# Interface replacements in a minibinder against a Saprospirales rhodanese-like protein

The target was a rhodanese-like domain-containing protein from Saprospirales, possibly a single domain of it.

Target sequence: MANKAEQCPVSRWQLLKGLLNNLSPEAFRQVIATQPGITVIDVRTAEEFAANHIDGAINIDYLALDFLDCIEKLDPQRTYLVYCRSGRRSVRAATLMRNGGFKAVYHLDGGYANWDGEIPLSS

Starting binder sequence: MEKIKEAVFKVLGPSEENEKIAEEIKKRIETKGGPYADPFEEEFAEELKDLADYLKDKGLSDEEKVKHLKHLFDTFERFMRAFLAAQ

All structures and binding outcomes below were predicted by computer, and none was measured.

## 1. Glu46 to Leu and Ala82 to Arg

Replacing binder Glu46 with Leu and Ala82 with Arg caused a large predicted loss, and the starting design remained the current lead. Glu46, in helix 3, had made no consistent contact, while Ala82, in helix 4, had rested against target Asn99. The variant could not be placed reliably on the target, leaving no contacts to explain the result.

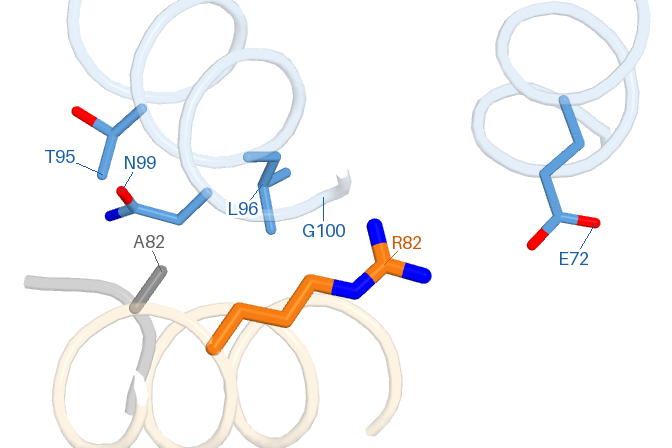
Binder Ala82 to Arg near target Thr95, Leu96 and Asn99, with the old side chain gray, the new one orange and target residues blue. Each close-up shows one of several predicted models, with close polar atoms joined by dashes; only those that persist from model to model count as bonds in the text.

## 2. Phe76 to Ser and Ala86 to Phe

Binder Phe76 to Ser with Ala86 to Phe was computed to be neutral and was not retained. Ser76 hydrogen-bonded to target Arg92, where the ring had packed, and Phe86 lay against target Leu19, which alanine had only grazed. The salt bridge from binder Lys58 to target Glu47 disappeared. Gains and losses may have cancelled.

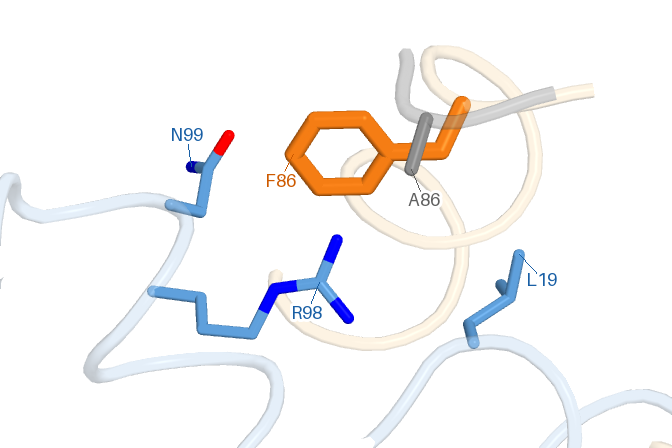
Binder Ala86 to Phe beside target Leu19, Arg98 and Asn99.

## 3. Glu42 to Phe

Binder Glu42 to Phe left the modelled interface about as good as before, and the current lead stood. This helix 3 glutamate had both packed against target Arg12 and formed a salt bridge with it, whereas phenylalanine kept only the packing. That charge pair therefore seemed dispensable, at least with a ring in its place.

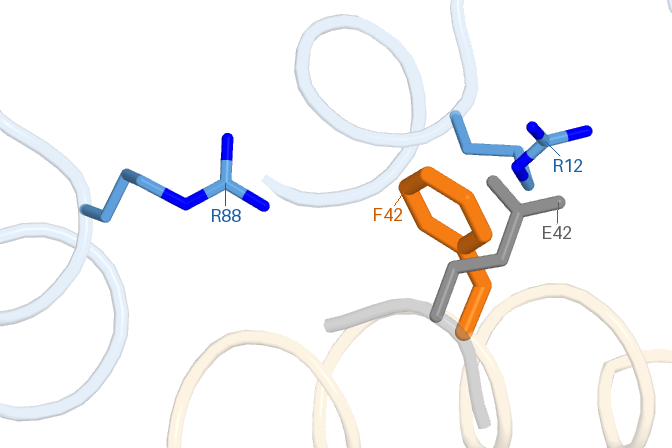
Binder Glu42 to Phe with target Arg12 and Arg88.

## 4. His68 to Tyr

The predicted effect of binder His68 to Tyr was positive, and the variant became the current lead. Both rings packed from helix 4 against Leu65 in a target loop, but the larger tyrosine may have covered the leucine better. Elsewhere, binder Glu43 gained a salt bridge to target Arg12, and binder Pro39 and Ala82 reached target Leu15 and Thr95, respectively. Binder Leu72 lost target Leu63. A small shift of the whole binder may thus have contributed.

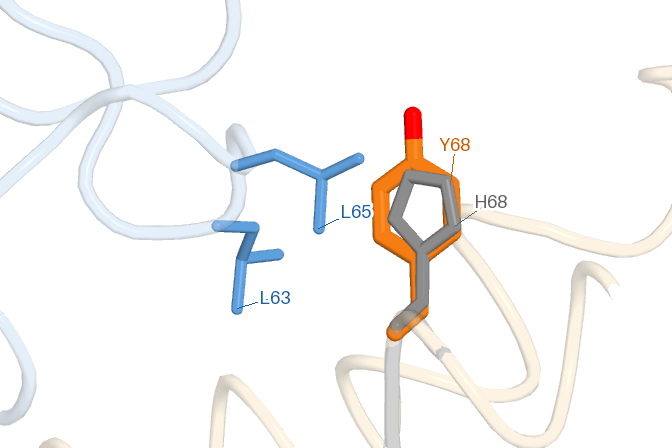
Binder His68 to Tyr next to target Leu63 and Leu65.

## 5. Glu43 to Gln and Glu46 to Ser

With binder Glu43 changed to Gln and Glu46 to Ser, the modelled interface deteriorated sharply, and both replacements were dropped. Glu43 had formed salt bridges with target Arg12, Arg88 and Arg92. Glutamine packed against target Trp13 and Leu16 but offered Arg92 only a hydrogen bond. Ser46 hydrogen-bonded to target Arg88, against which Glu46 had packed in the current lead. Neutral polar groups were apparently poor substitutes for negative charge here, though the two effects could not be separated.

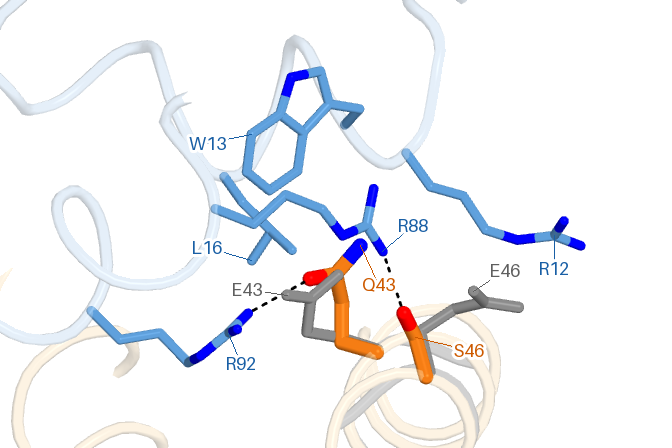
Binder Glu43 to Gln and Glu46 to Ser among target Arg12, Trp13, Leu16, Arg88 and Arg92.

## 6. Tyr36 to Asp and Phe79 to Tyr

Binder Tyr36 to Asp and Phe79 to Tyr brought no appreciable predicted change and were not kept. Loop residue 36 lost its packing against target Leu15. In helix 4, Tyr79 still packed against target Arg92, Thr95 and Leu96, and exchanged contact with Leu16 for a hydrogen bond to Arg12. Preserving the ring probably allowed the site to accept a hydroxyl.

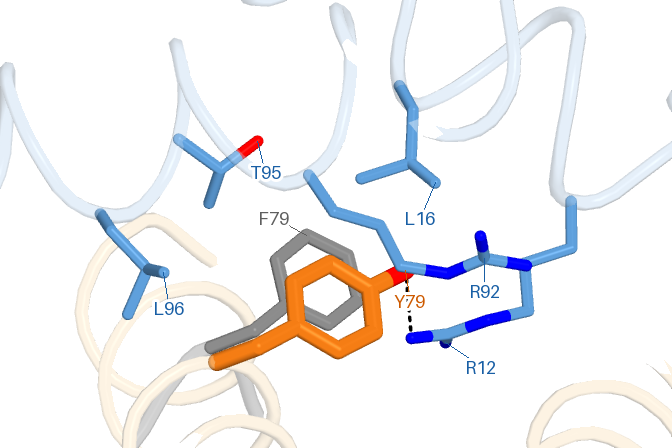
Binder Phe79 to Tyr with target Arg12, Leu16, Arg92, Thr95 and Leu96.

## 7. Phe40 to Asn and Glu47 to Thr

Binder Phe40 to Asn combined with Glu47 to Thr was computed to be strongly unfavorable and was discarded. In the current lead, Phe40 packed against target Leu16 and Glu47 formed a salt bridge with target Arg92. No dependable complex emerged for the variant. Removing either the hydrophobic ring or the charge from helix 3 could have been responsible.

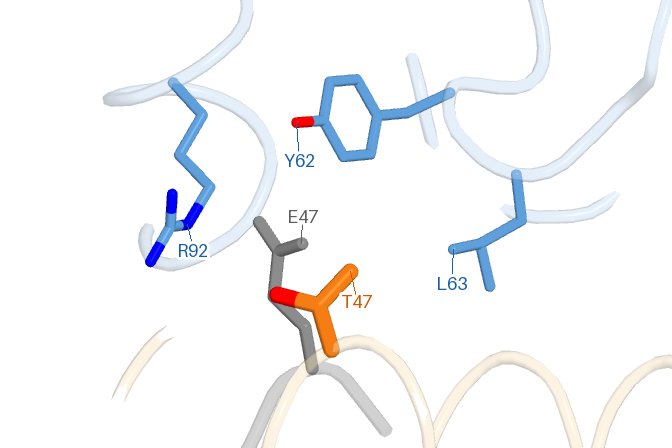
Binder Glu47 to Thr near target Tyr62, Leu63 and Arg92.

## 8. Glu42 to Gln and Glu43 to Leu

A large predicted loss followed binder Glu42 to Gln and Glu43 to Leu, so the current lead was unchanged. Gln42 no longer held target Arg12, and Leu43 only brushed target Arg12 and Arg92, with none of the former salt bridges. Since position 42 had given up its charge without penalty in round 3, position 43 was the likelier cause.

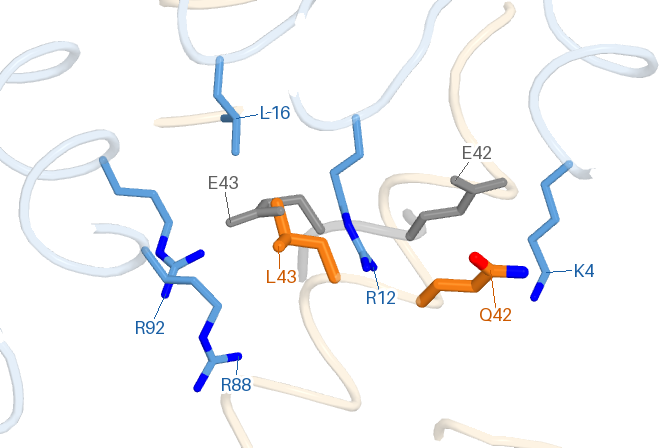
Binder Glu42 to Gln and Glu43 to Leu with target Arg12, Leu16, Arg88 and Arg92.

## 9. Glu47 to Arg and Phe79 to Tyr

The predicted effect of binder Glu47 to Arg with Phe79 to Tyr was strongly negative, and neither was carried forward. The binding arrangement was too uncertain to yield contacts. Tyr79 had been tolerated in round 6, albeit with a different partner, which pointed to Arg47. It put a positive charge where glutamate had paired with target Arg92, plausibly turning attraction into repulsion.

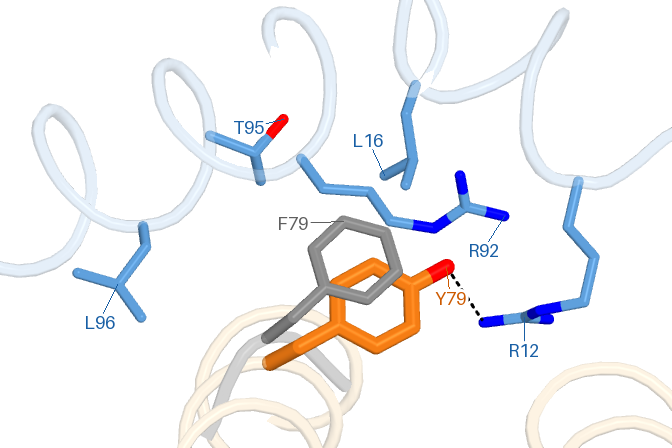
Binder Phe79 to Tyr shown against target Arg12, Leu16, Arg92, Thr95 and Leu96.

## 10. Phe40 to Met

Binder Phe40 to Met was computed to be unfavorable and was set aside. Methionine packed against target Trp13 instead of Leu16. Binder Glu43 also lost target Leu16, binder Pro39 lost target Leu15, and the salt bridge from binder Lys58 broke. Hydrophobic character alone seemed insufficient, perhaps because the rigid ring helped seat helix 3.

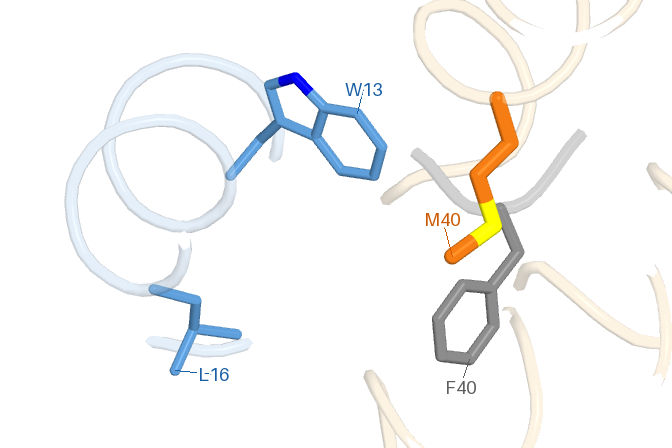
Binder Phe40 to Met beside target Trp13 and Leu16.

## 11. Glu43 to Lys

The modelled interface deteriorated greatly when binder Glu43 became Lys, and the current lead stayed. Lysine lost the salt bridges to target Arg12, Arg88 and Arg92 and only just reached Arg92. Binder Pro39, Phe40 and Phe76 lost packing as well. This single replacement supported the inference from rounds 5 and 8 that the arginine cluster favored an acid at position 43.

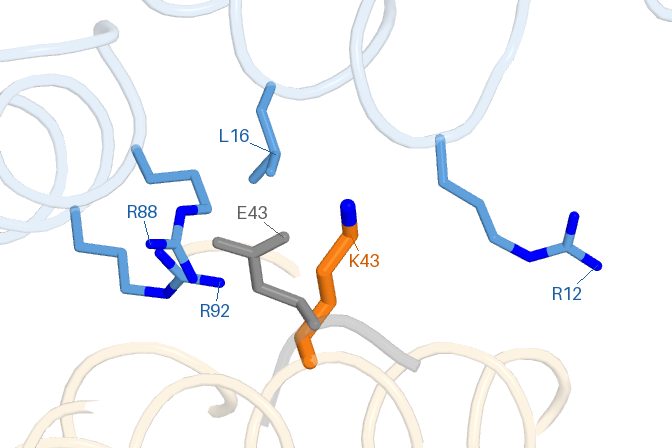
Binder Glu43 to Lys with target Arg12, Leu16, Arg88 and Arg92.

## 12. Phe79 to Glu

Binder Phe79 to Glu produced a large predicted loss and was not adopted. The ring had spanned target Leu16, Arg92, Thr95 and Leu96. Glutamate kept only Leu96 of these and added a hydrogen bond to target Asn99. Despite the arginines nearby, this site appeared to need a broad nonpolar surface, which tyrosine had preserved and glutamate did not.

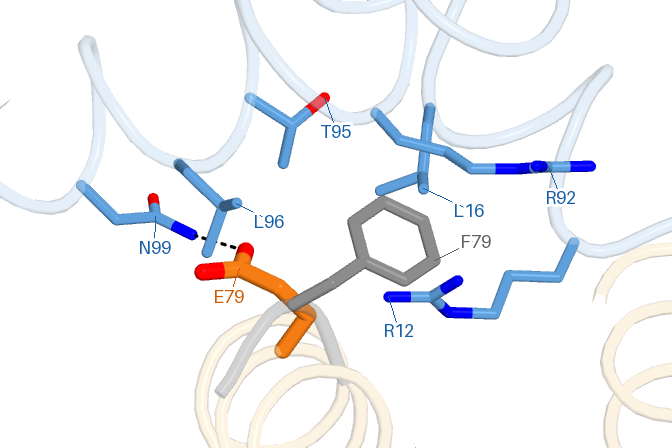
Binder Phe79 to Glu among target Arg12, Leu16, Arg92, Thr95, Leu96 and Asn99.

## 13. Tyr36 to Ile and Tyr68 to Leu

For binder Tyr36 to Ile with Tyr68 to Leu, the predicted effect was strongly negative, and both tyrosines were kept. Ile36 left target Leu15 and only skimmed Arg12. Leu68 still packed against target Leu65, but binder Lys67 no longer did. The hydrogen bond from binder Tyr54 to target Asp61 and the salt bridge from binder Glu43 to target Arg12 also vanished. Since Tyr36 had seemed expendable in round 6, losing the ring at 68 was the more probable cause.

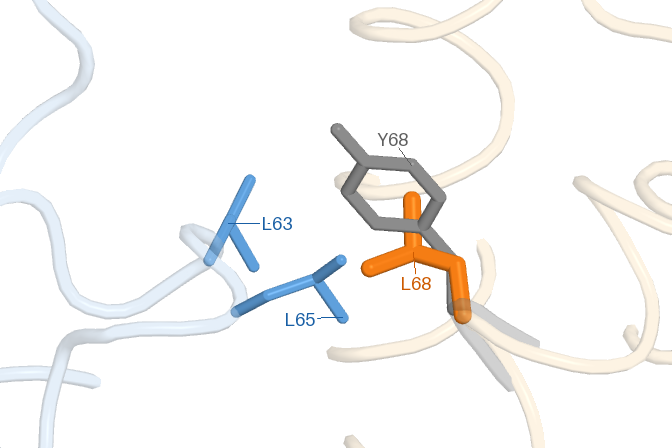
Binder Tyr68 to Leu next to target Leu63 and Leu65.

## 14. Glu47 to Thr and Phe83 to Asp

Binder Glu47 to Thr and Phe83 to Asp were together computed to be highly unfavorable and were discarded. Thr47 made a hydrogen bond to target Arg92 in place of the salt bridge. Asp83, in helix 4, still touched target Leu16 and gained a salt bridge to Arg12, but binder Tyr36, Pro39 and Phe40 lost their packing against target Leu15 or Leu16. Both the missing charge at 47 and the new charge beside these leucines may have been costly.

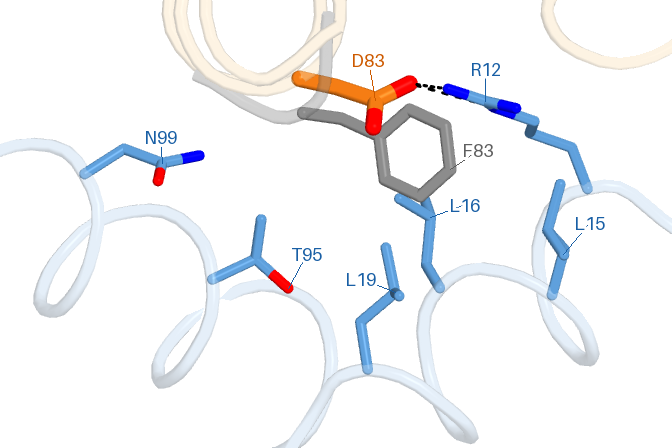
Binder Phe83 to Asp with target Arg12, Leu15, Leu16 and Leu19.

## 15. Glu47 to Asp and Phe83 to Trp

Binder Glu47 to Asp with Phe83 to Trp gave a predicted gain, and this variant became the current lead. The shorter aspartate retained the salt bridge to target Arg92. Tryptophan extended the packing from target Leu16 to Leu15 and hydrogen-bonded to the Leu16 backbone, as its ring NH allows. Binder Glu43 added a backbone hydrogen bond with target Arg92, and binder Thr75 reached target Phe67. The larger ring offered a plausible explanation, but neither replacement was tested alone.

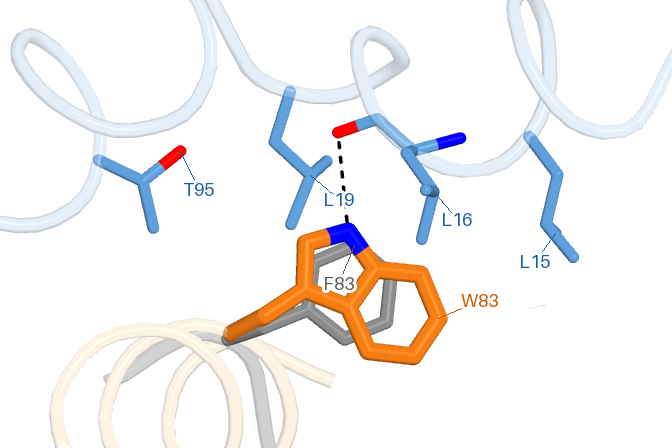
Binder Phe83 to Trp against target Leu15, Leu16, Leu19 and Thr95.

## 16. Asp47 to Ala and Thr75 to Ser

Changing binder Asp47 to Ala and Thr75 to Ser made the modelled interface deteriorate steeply, and the current lead held. Alanine could form no salt bridge and hardly reached target Arg92, with which binder Glu43 also lost its packing and backbone hydrogen bond. Serine, lacking threonine's methyl group, gave up packing against target Tyr62 and Phe67. The result matched the other rounds that removed the acid at 47, although Ser75 may have contributed.

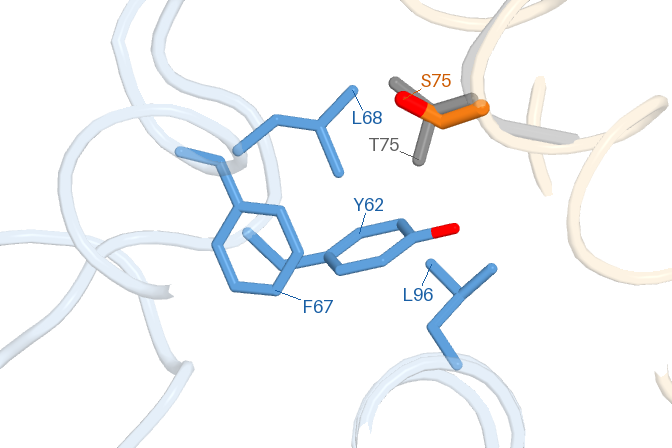
Binder Thr75 to Ser near target Tyr62, Phe67, Leu68 and Leu96.

## 17. Pro39 to Leu and His71 to Asn

The modelled interface improved with binder Pro39 to Leu and His71 to Asn, and both entered the current lead. In helix 3, proline had only grazed target Arg12 and Leu15, whereas the longer leucine packed against Arg12 and Leu16. Asn71, in helix 4, still packed against target Leu65, but its hydrogen bond went to the backbone of Ala64 instead of Leu65. Binder Asp47 gained a hydrogen bond to target Tyr62, while binder Phe40 and Phe79 lost target Leu16. Either replacement, or both, could have supplied the benefit.

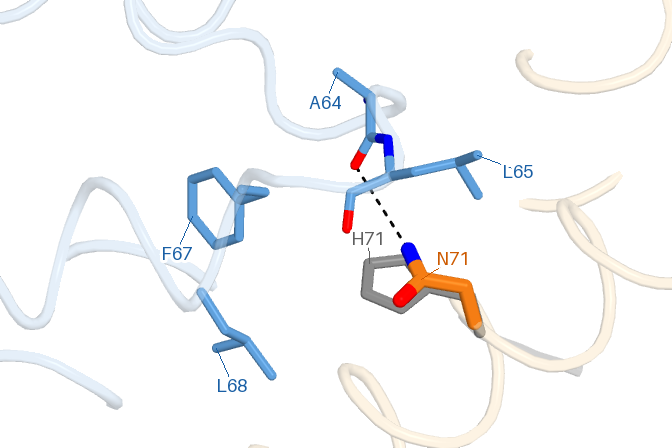
Binder His71 to Asn beside target Ala64, Leu65, Phe67 and Leu68.

## 18. Tyr36 to Val and Thr75 to Ala

The predicted effect of binder Tyr36 to Val and Thr75 to Ala was negligible, and they were not retained. Val36 lost target Leu15, again suggesting that this contact mattered little. Ala75 kept target Phe67 and Leu68 but lost Tyr62. New salt bridges, from binder Asp38 to target Arg12 and from binder Arg78 to target Glu72, may have compensated. Tolerance of a small residue at 75 strengthened the suspicion that Ala47 had driven the loss in round 16.

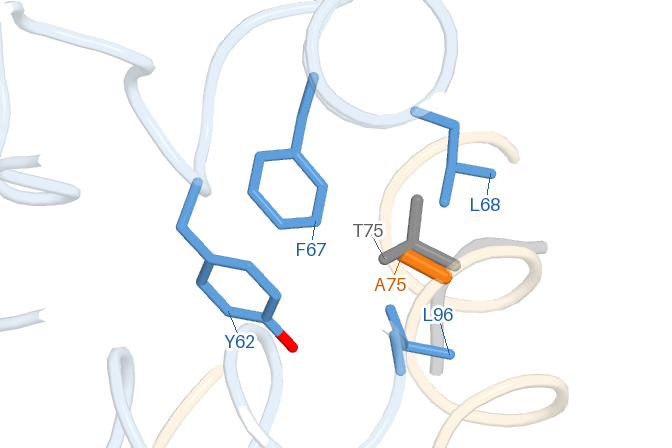
Binder Thr75 to Ala with target Tyr62, Phe67, Leu68 and Leu96.

## 19. Leu39 to Tyr and Leu51 to Phe

Binder Leu39 to Tyr with Leu51 to Phe resulted in a predicted loss and was dropped. Tyr39 kept target Arg12 but exchanged Leu16 for Leu15, and Phe51 packed against target Leu63, which leucine had scarcely reached. However, hydrogen bonds from binder Glu43, Asp47 and Tyr54 to target Arg92, Tyr62 and Asp61, respectively, were lost. The bulkier rings may have displaced helix 3 from its polar partners.

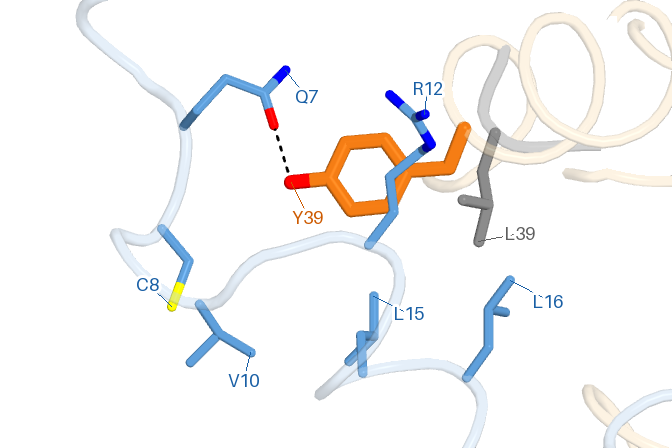
Binder Leu39 to Tyr near target Val10, Arg12, Leu15 and Leu16.

## Final design and target preferences

The best design came from round 17 and carried Pro39 to Leu, Glu47 to Asp, His68 to Tyr, His71 to Asn and Phe83 to Trp. It showed a large predicted gain over the start, with a confidently modelled interface.

Final binder sequence: MEKIKEAVFKVLGPSEENEKIAEEIKKRIETKGGPYADLFEEEFAEDLKDLADYLKDKGLSDEEKVKYLKNLFDTFERFMRAWLAAQ

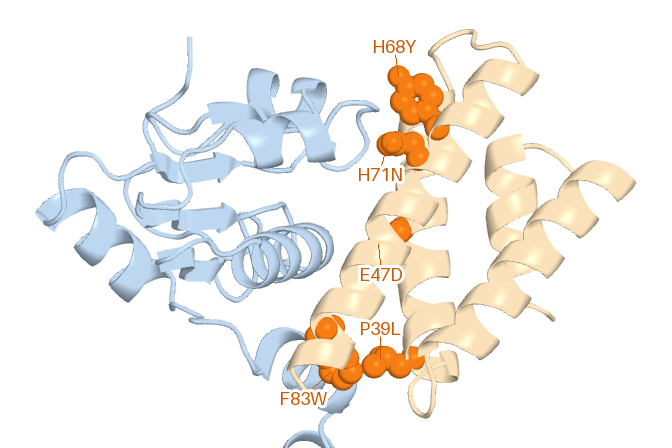
The final complex, with the target pale blue, the binder pale orange and side chains that differ from the start as orange spheres.

The predictions favored acids on binder helix 3 facing target Arg88 and Arg92, above all Glu43 and either Asp or Glu at 47. They also favored aromatic residues at binder positions 40, 79 and 83, around the patch formed by target Leu15, Leu16, Thr95 and Leu96. At the target loop containing Leu65, binder Tyr68 was the only replacement to give a predicted gain by itself. Binder Leu39, Asn71, Asp47 and Trp83 were supported only in pairs. Binder Tyr54, Leu72 and Thr75 completed the contact with target Tyr62 and Leu63, although the first two were never varied. Binder positions 36 and 42 appeared comparatively permissive.

The predictions argued against neutral or positive residues at binder positions 43 and 47, acids in place of the rings at 79 and 83, and giving up the rings at 40 and 68. Overall, they favored negative charge against the target's arginines and aromatic packing against its leucines, without extra bulk that disturbed the hydrogen bonds along helix 3.